Interviewer: The target is a holo-[acyl-carrier-protein] synthase from Bacteroidota, with this sequence: MIIGIGCDIVDHKISESLEWDSKPHTINRILSDEEMMLYDSHKTLNFIAGRFAAKEAILKCLGTGMQDGISLRQIQILKSEDGNPIVQLMGQAKQISDNMGVDAWHLSISHCASYSIAFAIAEKK

The starting design is a 67-residue minibinder: GPNSPLKSPERKKVAREVLKSIIQEKGLSISEVLEAVEAQREQAKKQGNEAMFDLYADLAEFLKEQQ

Co-folded model of the target and the binder:
């Protein structure tokens, strides 16, 4: 049973003008320590913009946001050996997801020249 | 804002393609995804988020065509 969907889009002109890939404070606000290890191997604005869009989409699935004091670092997007995204929640984000009964996350991140888009789908099996 | 990135026809087309892809790849029910999209469309309306309302309205129309 699908119990939530979220979508978010990041305009690359915004992430470029704000220099997300060269501002340590911005990077640390978006990426967890584990995700920083992935970023270090392929440092691109698309990596940061895509994960920002994905984390916002996941928060929309949960019906919450950063205004409730939830850090984007509580949402980790790791990779399987096949390169598929793996969603791992921590802290308050995890508590909300568990309370909703989410058993599976489906995530897609796509890029074009102008923007990054993400869809997140929360499923209860 | 008045220059929302979600108003572009190109963005709607890409959103349809991404959503179709995840439904097919994960074997998700179109009817269940449509229900979730309609719920988000209603949330966007309540929040006065015209850009997201318009995007979810387009996605709902697309999903109805897939049924």
């Amino acid at each position: 049973m699908i119990i939530g969907i979220g979508c978010d889009i990041v305009d690359h002109k915004i992430s470029e003008s704000l220099e997300w890939d060269s501002k340590p404070h911005t990077i640390n606000r978006i990426l967890s320590d584990e995700e920083m290890m992935l970023y270090d191997s392929h440092k691109t604005l698309n990596f940061i913009a895509g994960r920002f869009a994905a984390k916002e989409a996941i928060l929309k699935c949960l019906g919450t946001g950063m205004q409730d004091g939830i850090s984007l670092r509580q949402i980790q997007i790791l990779k399987s050996e096949d390169g598929n995204p793996i969603v791992q929640l921590m802290g308050q984000a995890k508590q909300i997801s568990d309370n909703m009964g989410v058993d599976a996350w489906h995530l897609s991140i796509s890029h074009c020249a102008s923007y990054s888009i993400a869809f997140a789908i929360a499923e209860k099996k | 804002g008045p220059n929302s990135p979600l108003k572009s026809p190109e963005r709607k087309k890409v959103a349809r393609e991404v959503l179709k892809s995840i439904i097919q790849e994960k074997g998700l029910s179109i009817s269940e995804v449509l229900e979730a999209v309609e719920a988000q469309r209603e949330q966007a309306k309540k929040q006065g988020n015209e850009a997201m309302f318009d995007l979810y309205a387009d996605l709902a129309e697309f999903l109805k065509e897939q049924q």

Where does it sit?

Designer: Its three helices cover a largely hydrophobic face of the target's strands. Helix 1 lies over the target's Tyr115, Phe119 and His106, helix 2 follows Ile2 to Ile5, and helix 3 meets Cys7. All structures and outcomes here are computed, and none has been tested experimentally.

Interviewer: The first step puts glutamine in place of Ala36, in binder helix 2. How does it fare?

Designer: It outperforms the start in silico and becomes the reference, the best design so far. Alanine reaches only the target's Ile5. Glutamine extends along Ile2, Ile3, Gly4 and Ile5 and hydrogen-bonds to the Ile2 backbone, so the extra reach probably helps.

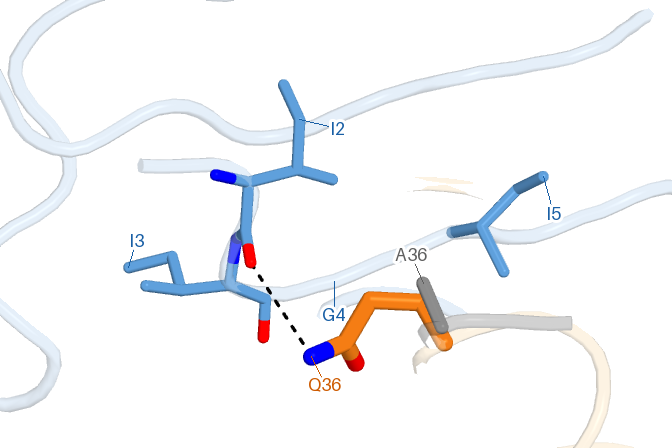
Glutamine in place of Ala36 beside target Ile2 to Ile5, with the old side chain gray, the new one orange and target residues blue. These views use one predicted model apiece and draw its polar contacts as dashes; the text goes by what most predictions agree on, which may be fewer bonds.

Interviewer: What about methionine in place of Leu28, asparagine in place of Gln36 and leucine in place of Tyr56?

Designer: That underperforms badly in silico, and the binder's position becomes uncertain. The original residues touch the target's Ile2, His106 and Ile121, its first strand, and Cys7, respectively. With all three altered, no single mutation can be blamed.

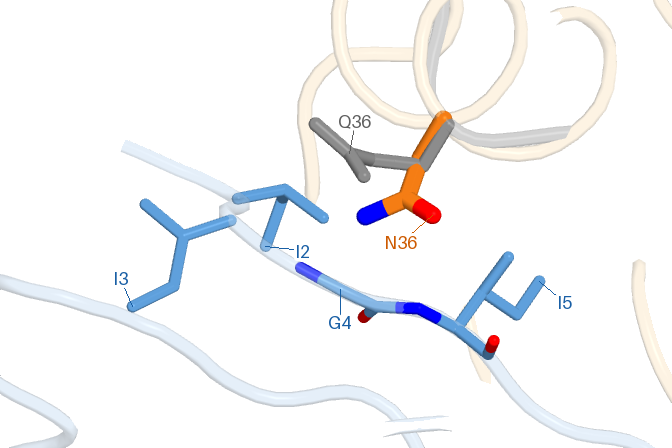
Asparagine in place of Gln36, overlaid on the reference pose, near target Ile2 to Ile5.

Interviewer: And alanine in place of Val18, isoleucine in place of Gln40 and glycine in place of Leu55?

Designer: It underperforms by a wide margin, with no reliable placement. Alanine offers less to the target's Phe119, isoleucine cannot repeat Gln40's hydrogen bond to the Ile5 backbone, and glycine may loosen helix 3. Any of these could contribute.

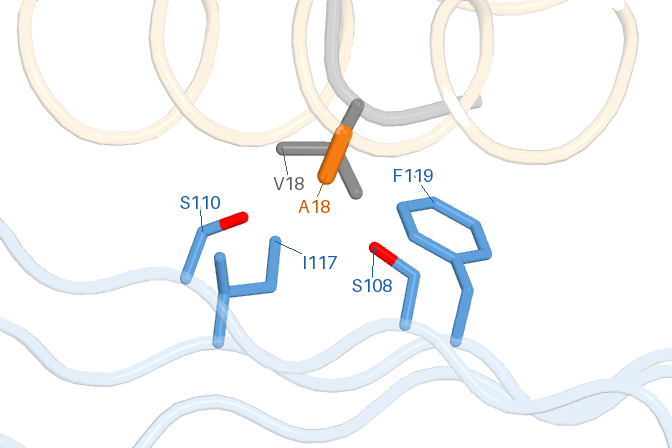
Alanine in place of Val18, near target Ser108, Ser110, Ile117 and Phe119.

Interviewer: Suppose we have arginine in place of Gln36 and valine in place of Gln40.

Designer: The pair underperforms in silico. Arginine still follows the target's first strand, but valine only grazes Ile5. Both glutamines' hydrogen bonds to the target backbone disappear, as does the one from binder Glu32, which may leave helix 2 less well anchored.

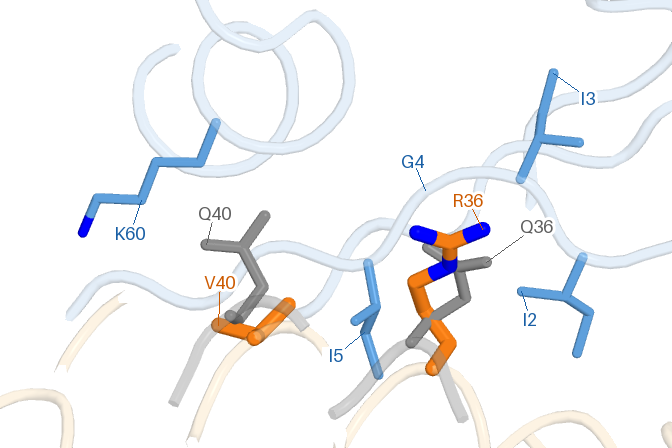
Arginine in place of Gln36 and valine in place of Gln40, with target Ile2 to Ile5 and Lys60.

Interviewer: Next is phenylalanine in place of Lys7, in the opening loop, with isoleucine in place of Val18, in helix 1.

Designer: This outperforms the reference in silico and replaces it. Lysine has no lasting target contact, whereas phenylalanine rests against Ile9. Isoleucine keeps valine's contact with Phe119 and adds Ile117. Both cover more hydrophobic surface, a plausible source of the gain, though their shares are unknown.

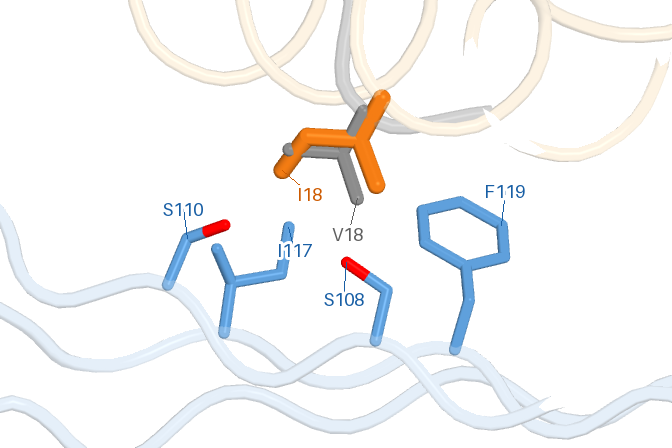
Isoleucine in place of Val18, near target Ser108, Ser110, Ile117 and Phe119.

Interviewer: How about valine in place of Leu28 and tyrosine in place of Gln36?

Designer: The design underperforms severely, and the prediction cannot place it with confidence. Valine may be too short to span the target's Ile2, His106 and Ile121, or the rigid tyrosine may fit poorly along the first strand.

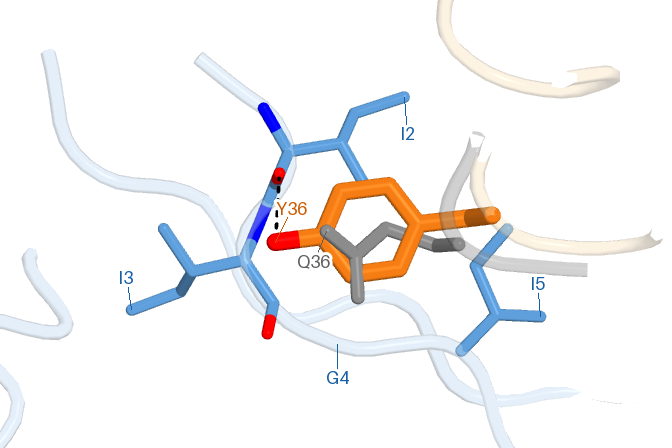
Tyrosine in place of Gln36, beside target Ile2 to Ile5.

Interviewer: What does alanine in place of Leu6 do?

Designer: It performs about level in silico, so the reference stays. This loop leucine touches the target's Ile9 in the starting design, but by now neither it nor alanine makes steady contact.

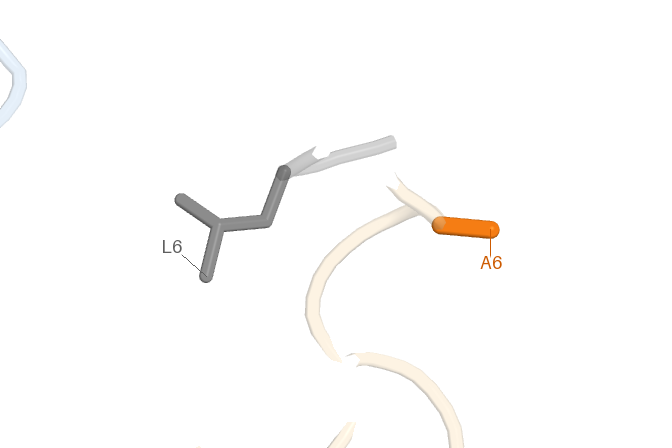
Alanine in place of Leu6, with the old binder overlaid on the new pose and no target residue near enough to draw.

Interviewer: Take serine in place of Phe7, lysine in place of Arg11 and serine in place of Glu32.

Designer: Together they underperform. Ser7 gives up the target's Ile9. Lys11 touches Ile9 and Tyr115 but lacks arginine's salt bridge to Asp11. Ser32 still touches Ile2, yet loses Met1 and the hydrogen bond to the Ile2 backbone.

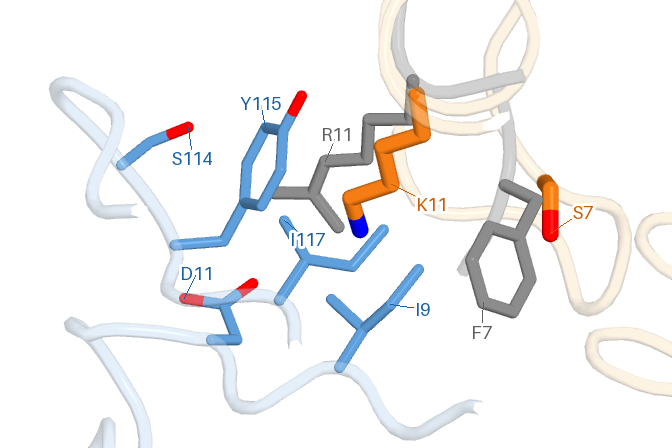
Lysine in place of Arg11 and serine in place of Phe7, with target Ile9, Asp11, Ser114, Tyr115 and Ile117.

Interviewer: And serine in place of Glu32 alone?

Designer: That also underperforms in silico, so this mutation is costly by itself. The same Met1 contact and Ile2 hydrogen bond vanish, probably because serine is too short to reach from helix 2.

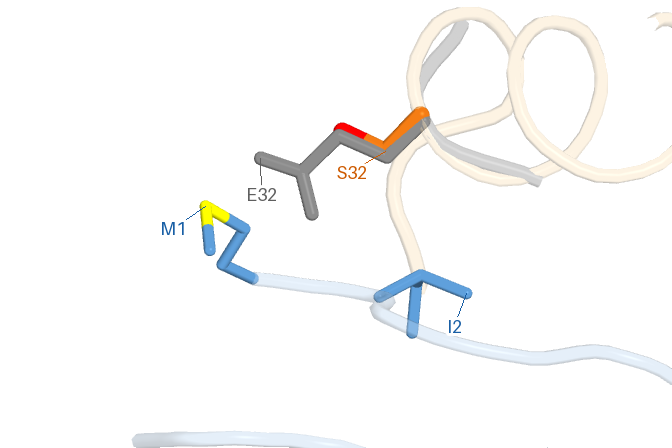
Serine in place of Glu32, beside target Met1 and Ile2.

Interviewer: What if it is glutamine in place of Glu32?

Designer: It roughly matches the reference, which we retain. Glutamine loses the target's Met1 but keeps the hydrogen bond to the Ile2 backbone. Set beside serine, this suggests that length and hydrogen bonding matter more here than negative charge.

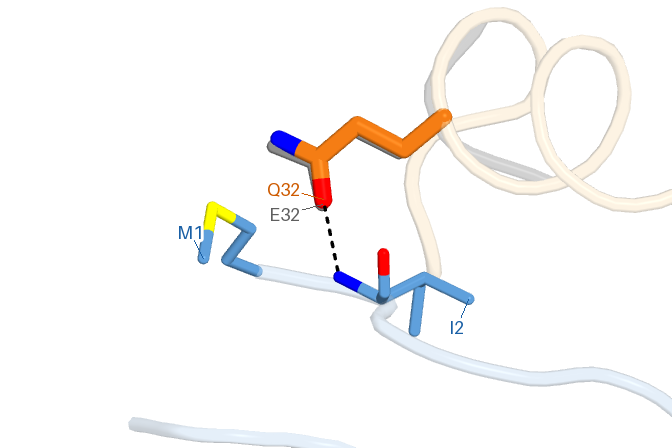
Glutamine in place of Glu32, beside target Met1 and Ile2.

Interviewer: Now threonine in place of Lys26, in helix 1.

Designer: It underperforms sharply in silico. Threonine still touches the target's His106, as lysine does, but binder Leu28 loses His106, Ala15 loses Phe119 and Glu32 loses Met1. A short, branched residue may disturb the helix end, though the contacts don't fully explain so large a drop.

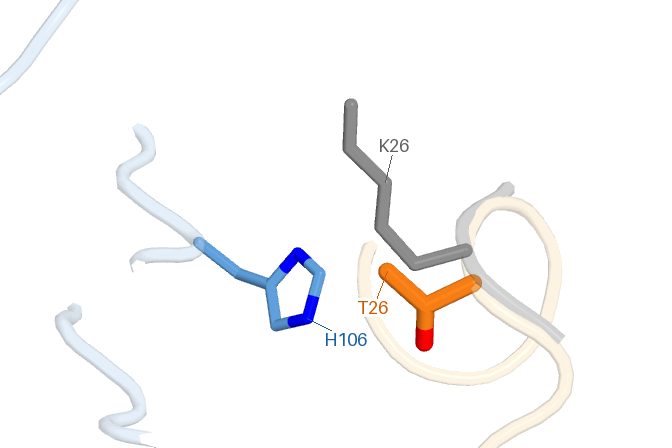
Threonine in place of Lys26, next to target His106.

Interviewer: How does arginine in place of Leu55 fare, in helix 3?

Designer: It heavily underperforms the reference. Leucine lightly brushes the target's Cys7, whereas arginine brings a positive charge close to Lys60. Repulsion is a likely cause. Some contacts form elsewhere, but binder Glu32 loses its hydrogen bond to Ile2.

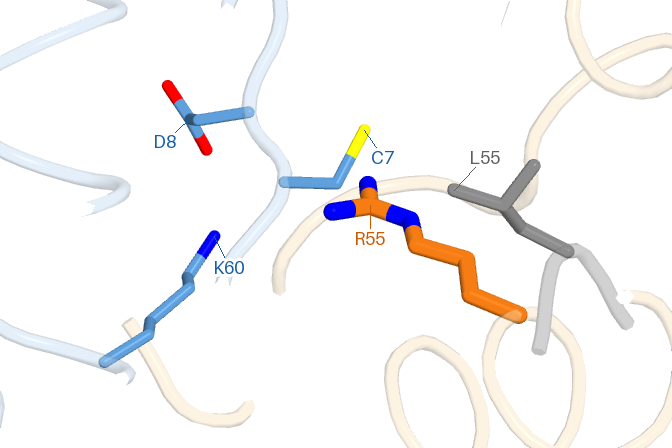
Arginine in place of Leu55, with target Cys7, Asp8 and Lys60.

Interviewer: Consider arginine in place of Gln36 with glutamate in place of Leu59.

Designer: In silico, the combination underperforms. Arginine keeps the strand contacts without glutamine's hydrogen bond to the target's Ile2. Glutamate still meets Phe119, but puts a charge against an aromatic ring that probably suits leucine better. The two effects cannot be separated.

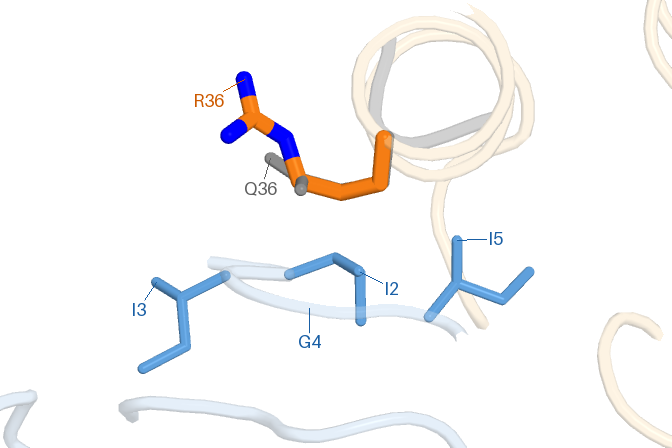
Arginine in place of Gln36, along target Ile2 to Ile5.

Interviewer: What follows from isoleucine in place of Arg11, threonine in place of Val37 and tyrosine in place of Met52?

Designer: The trio outperforms in silico, giving a new reference. In helix 3, tyrosine trades methionine's contact with the target's Cys7 for hydrogen bonds to Asp8 and the Ile9 backbone. Ile11 keeps Tyr115 but drops the Asp11 salt bridge, and Thr37 only skims Ile5, which binder Leu19 now reaches. Gln36 loses its hydrogen bond. Tyrosine is a tempting explanation, but no variant isolates it.

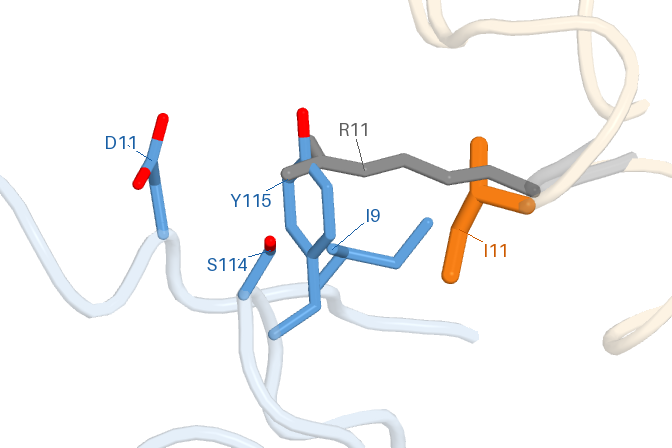
Isoleucine in place of Arg11, with target Ile9, Asp11, Ser114 and Tyr115.

Interviewer: And methionine in place of Ala15, tyrosine in place of Ile18 and arginine in place of Leu28?

Designer: That underperforms drastically and leaves the binding arrangement unresolved. Larger residues at 15 and 18 may crowd the target's Phe119, while arginine brings charge toward Ile2 and Ile121. These remain guesses.

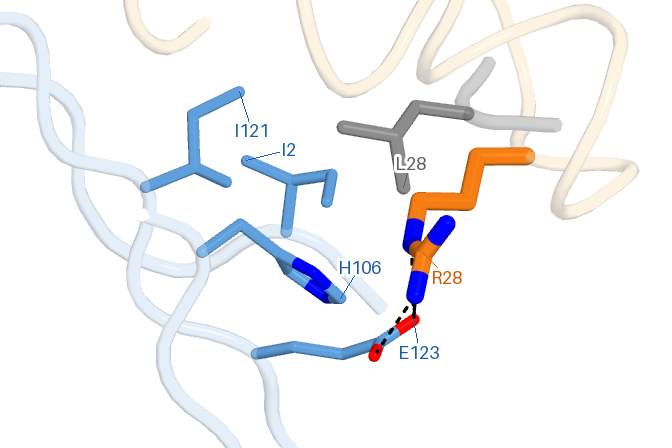
Arginine in place of Leu28, with target Ile2, His106, Ile121 and Glu123.

Interviewer: What about lysine in place of Gln36?

Designer: It is about even with the reference in silico and is not adopted. Lysine covers the same target stretch, Ile2 to Ile5, presumably using its long carbon chain. Positive charge alone appears tolerable here.

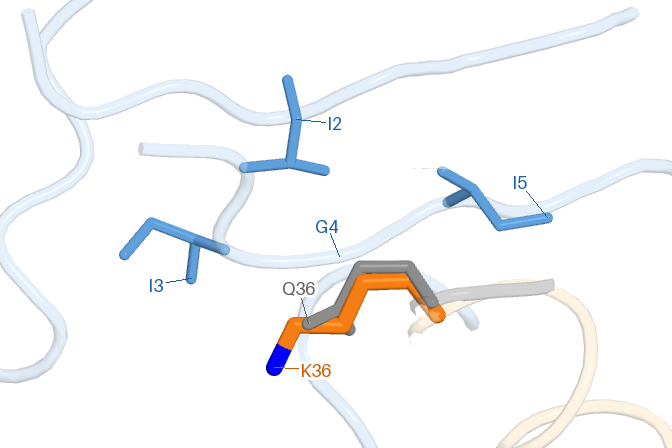
Lysine in place of Gln36, along target Ile2 to Ile5.

Interviewer: Then aspartate in place of Glu32 and lysine in place of Leu55?

Designer: The result underperforms greatly, and the binder shifts on the target. The shorter aspartate loses Met1 and the backbone hydrogen bond, hardly reaching Ile2. Lysine leaves Cys7 and approaches Lys60. Both echo earlier losses at these positions, so either could be responsible.

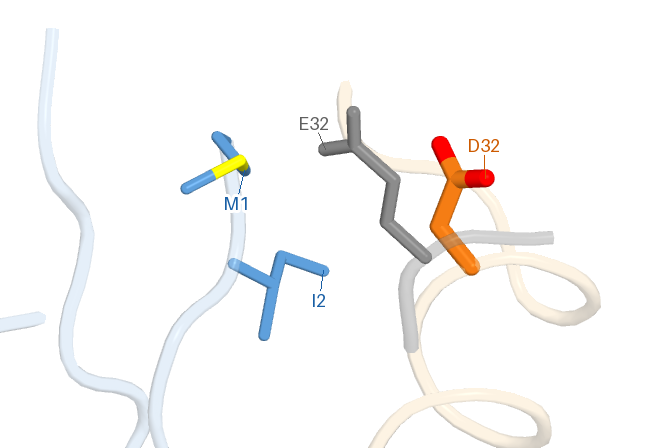
Aspartate in place of Glu32, near target Met1 and Ile2.

Interviewer: How does methionine in place of Gln36 compare?

Designer: It performs much the same in silico, so glutamine stays. Methionine also lies along the target's Ile2 to Ile5. In this reference, a long, flexible side chain seems sufficient, polar or not.

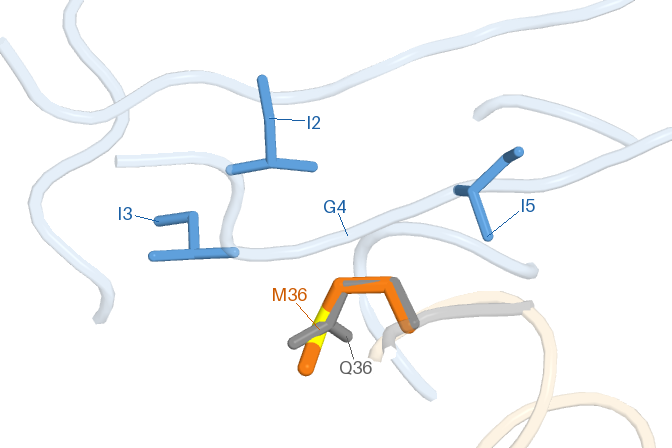
Methionine in place of Gln36, along target Ile2 to Ile5.

Interviewer: And glutamine in place of Leu28, in the loop between helices 1 and 2?

Designer: It underperforms by a large margin. Glutamine still touches the target's Ile2 and Ile121 and even hydrogen-bonds to His106, while binder Leu19 loses Ile5. The new bond probably cannot repay placing a polar amide between hydrophobic side chains.

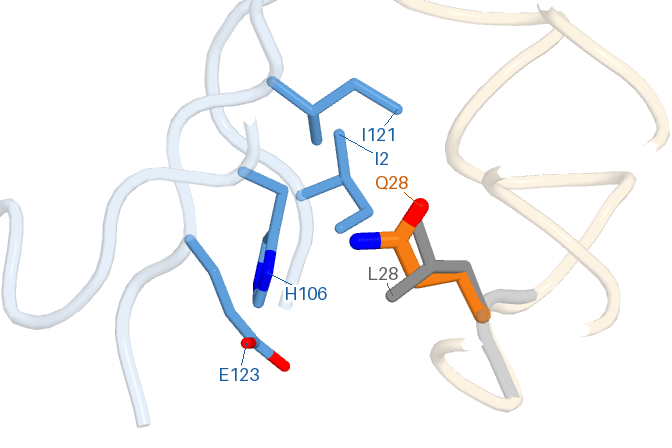
Glutamine in place of Leu28, with target Ile2, His106, Ile121 and Glu123.

Interviewer: Which design comes out best overall?

Designer: The one carrying Phe7, Ile11, Ile18, Gln36, Thr37 and Tyr52. It far outperforms the start in silico, with a confidently predicted interface. Its sequence is: GPNSPLFSPEIKKVAREILKSIIQEKGLSISEVLEQTEAQREQAKKQGNEAYFDLYADLAEFLKEQQ

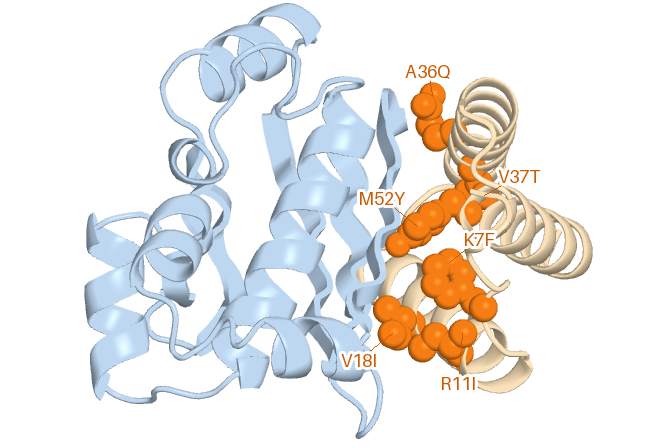
The whole final complex, with the target pale blue, the binder pale orange and side chains that differ from the start as orange spheres.

Interviewer: So what does this target want from a binder?

Designer: The predictions favor hydrophobic cover for its strands: binder Phe7 on Ile9, Ile11 on Tyr115, and Ala15, Ile18, Leu19, Ile22 and Leu59 around Phe119. They favor Lys26 beside His106 and leucine at 28 against Ile2 and Ile121. Every design replacing that leucine falls far behind, though only glutamine appears alone.

Along the target's first strand, they favor reach: glutamate or glutamine at binder position 32 to hydrogen-bond to the backbone, and glutamine, lysine or methionine at 36. The best design also makes hydrogen bonds through Gln40, Tyr52 and Tyr56, although their separate contributions are unknown.

They argue against short side chains at 32, threonine at 26, a polar residue at 28, and positive charge at 55, next to the target's Lys60.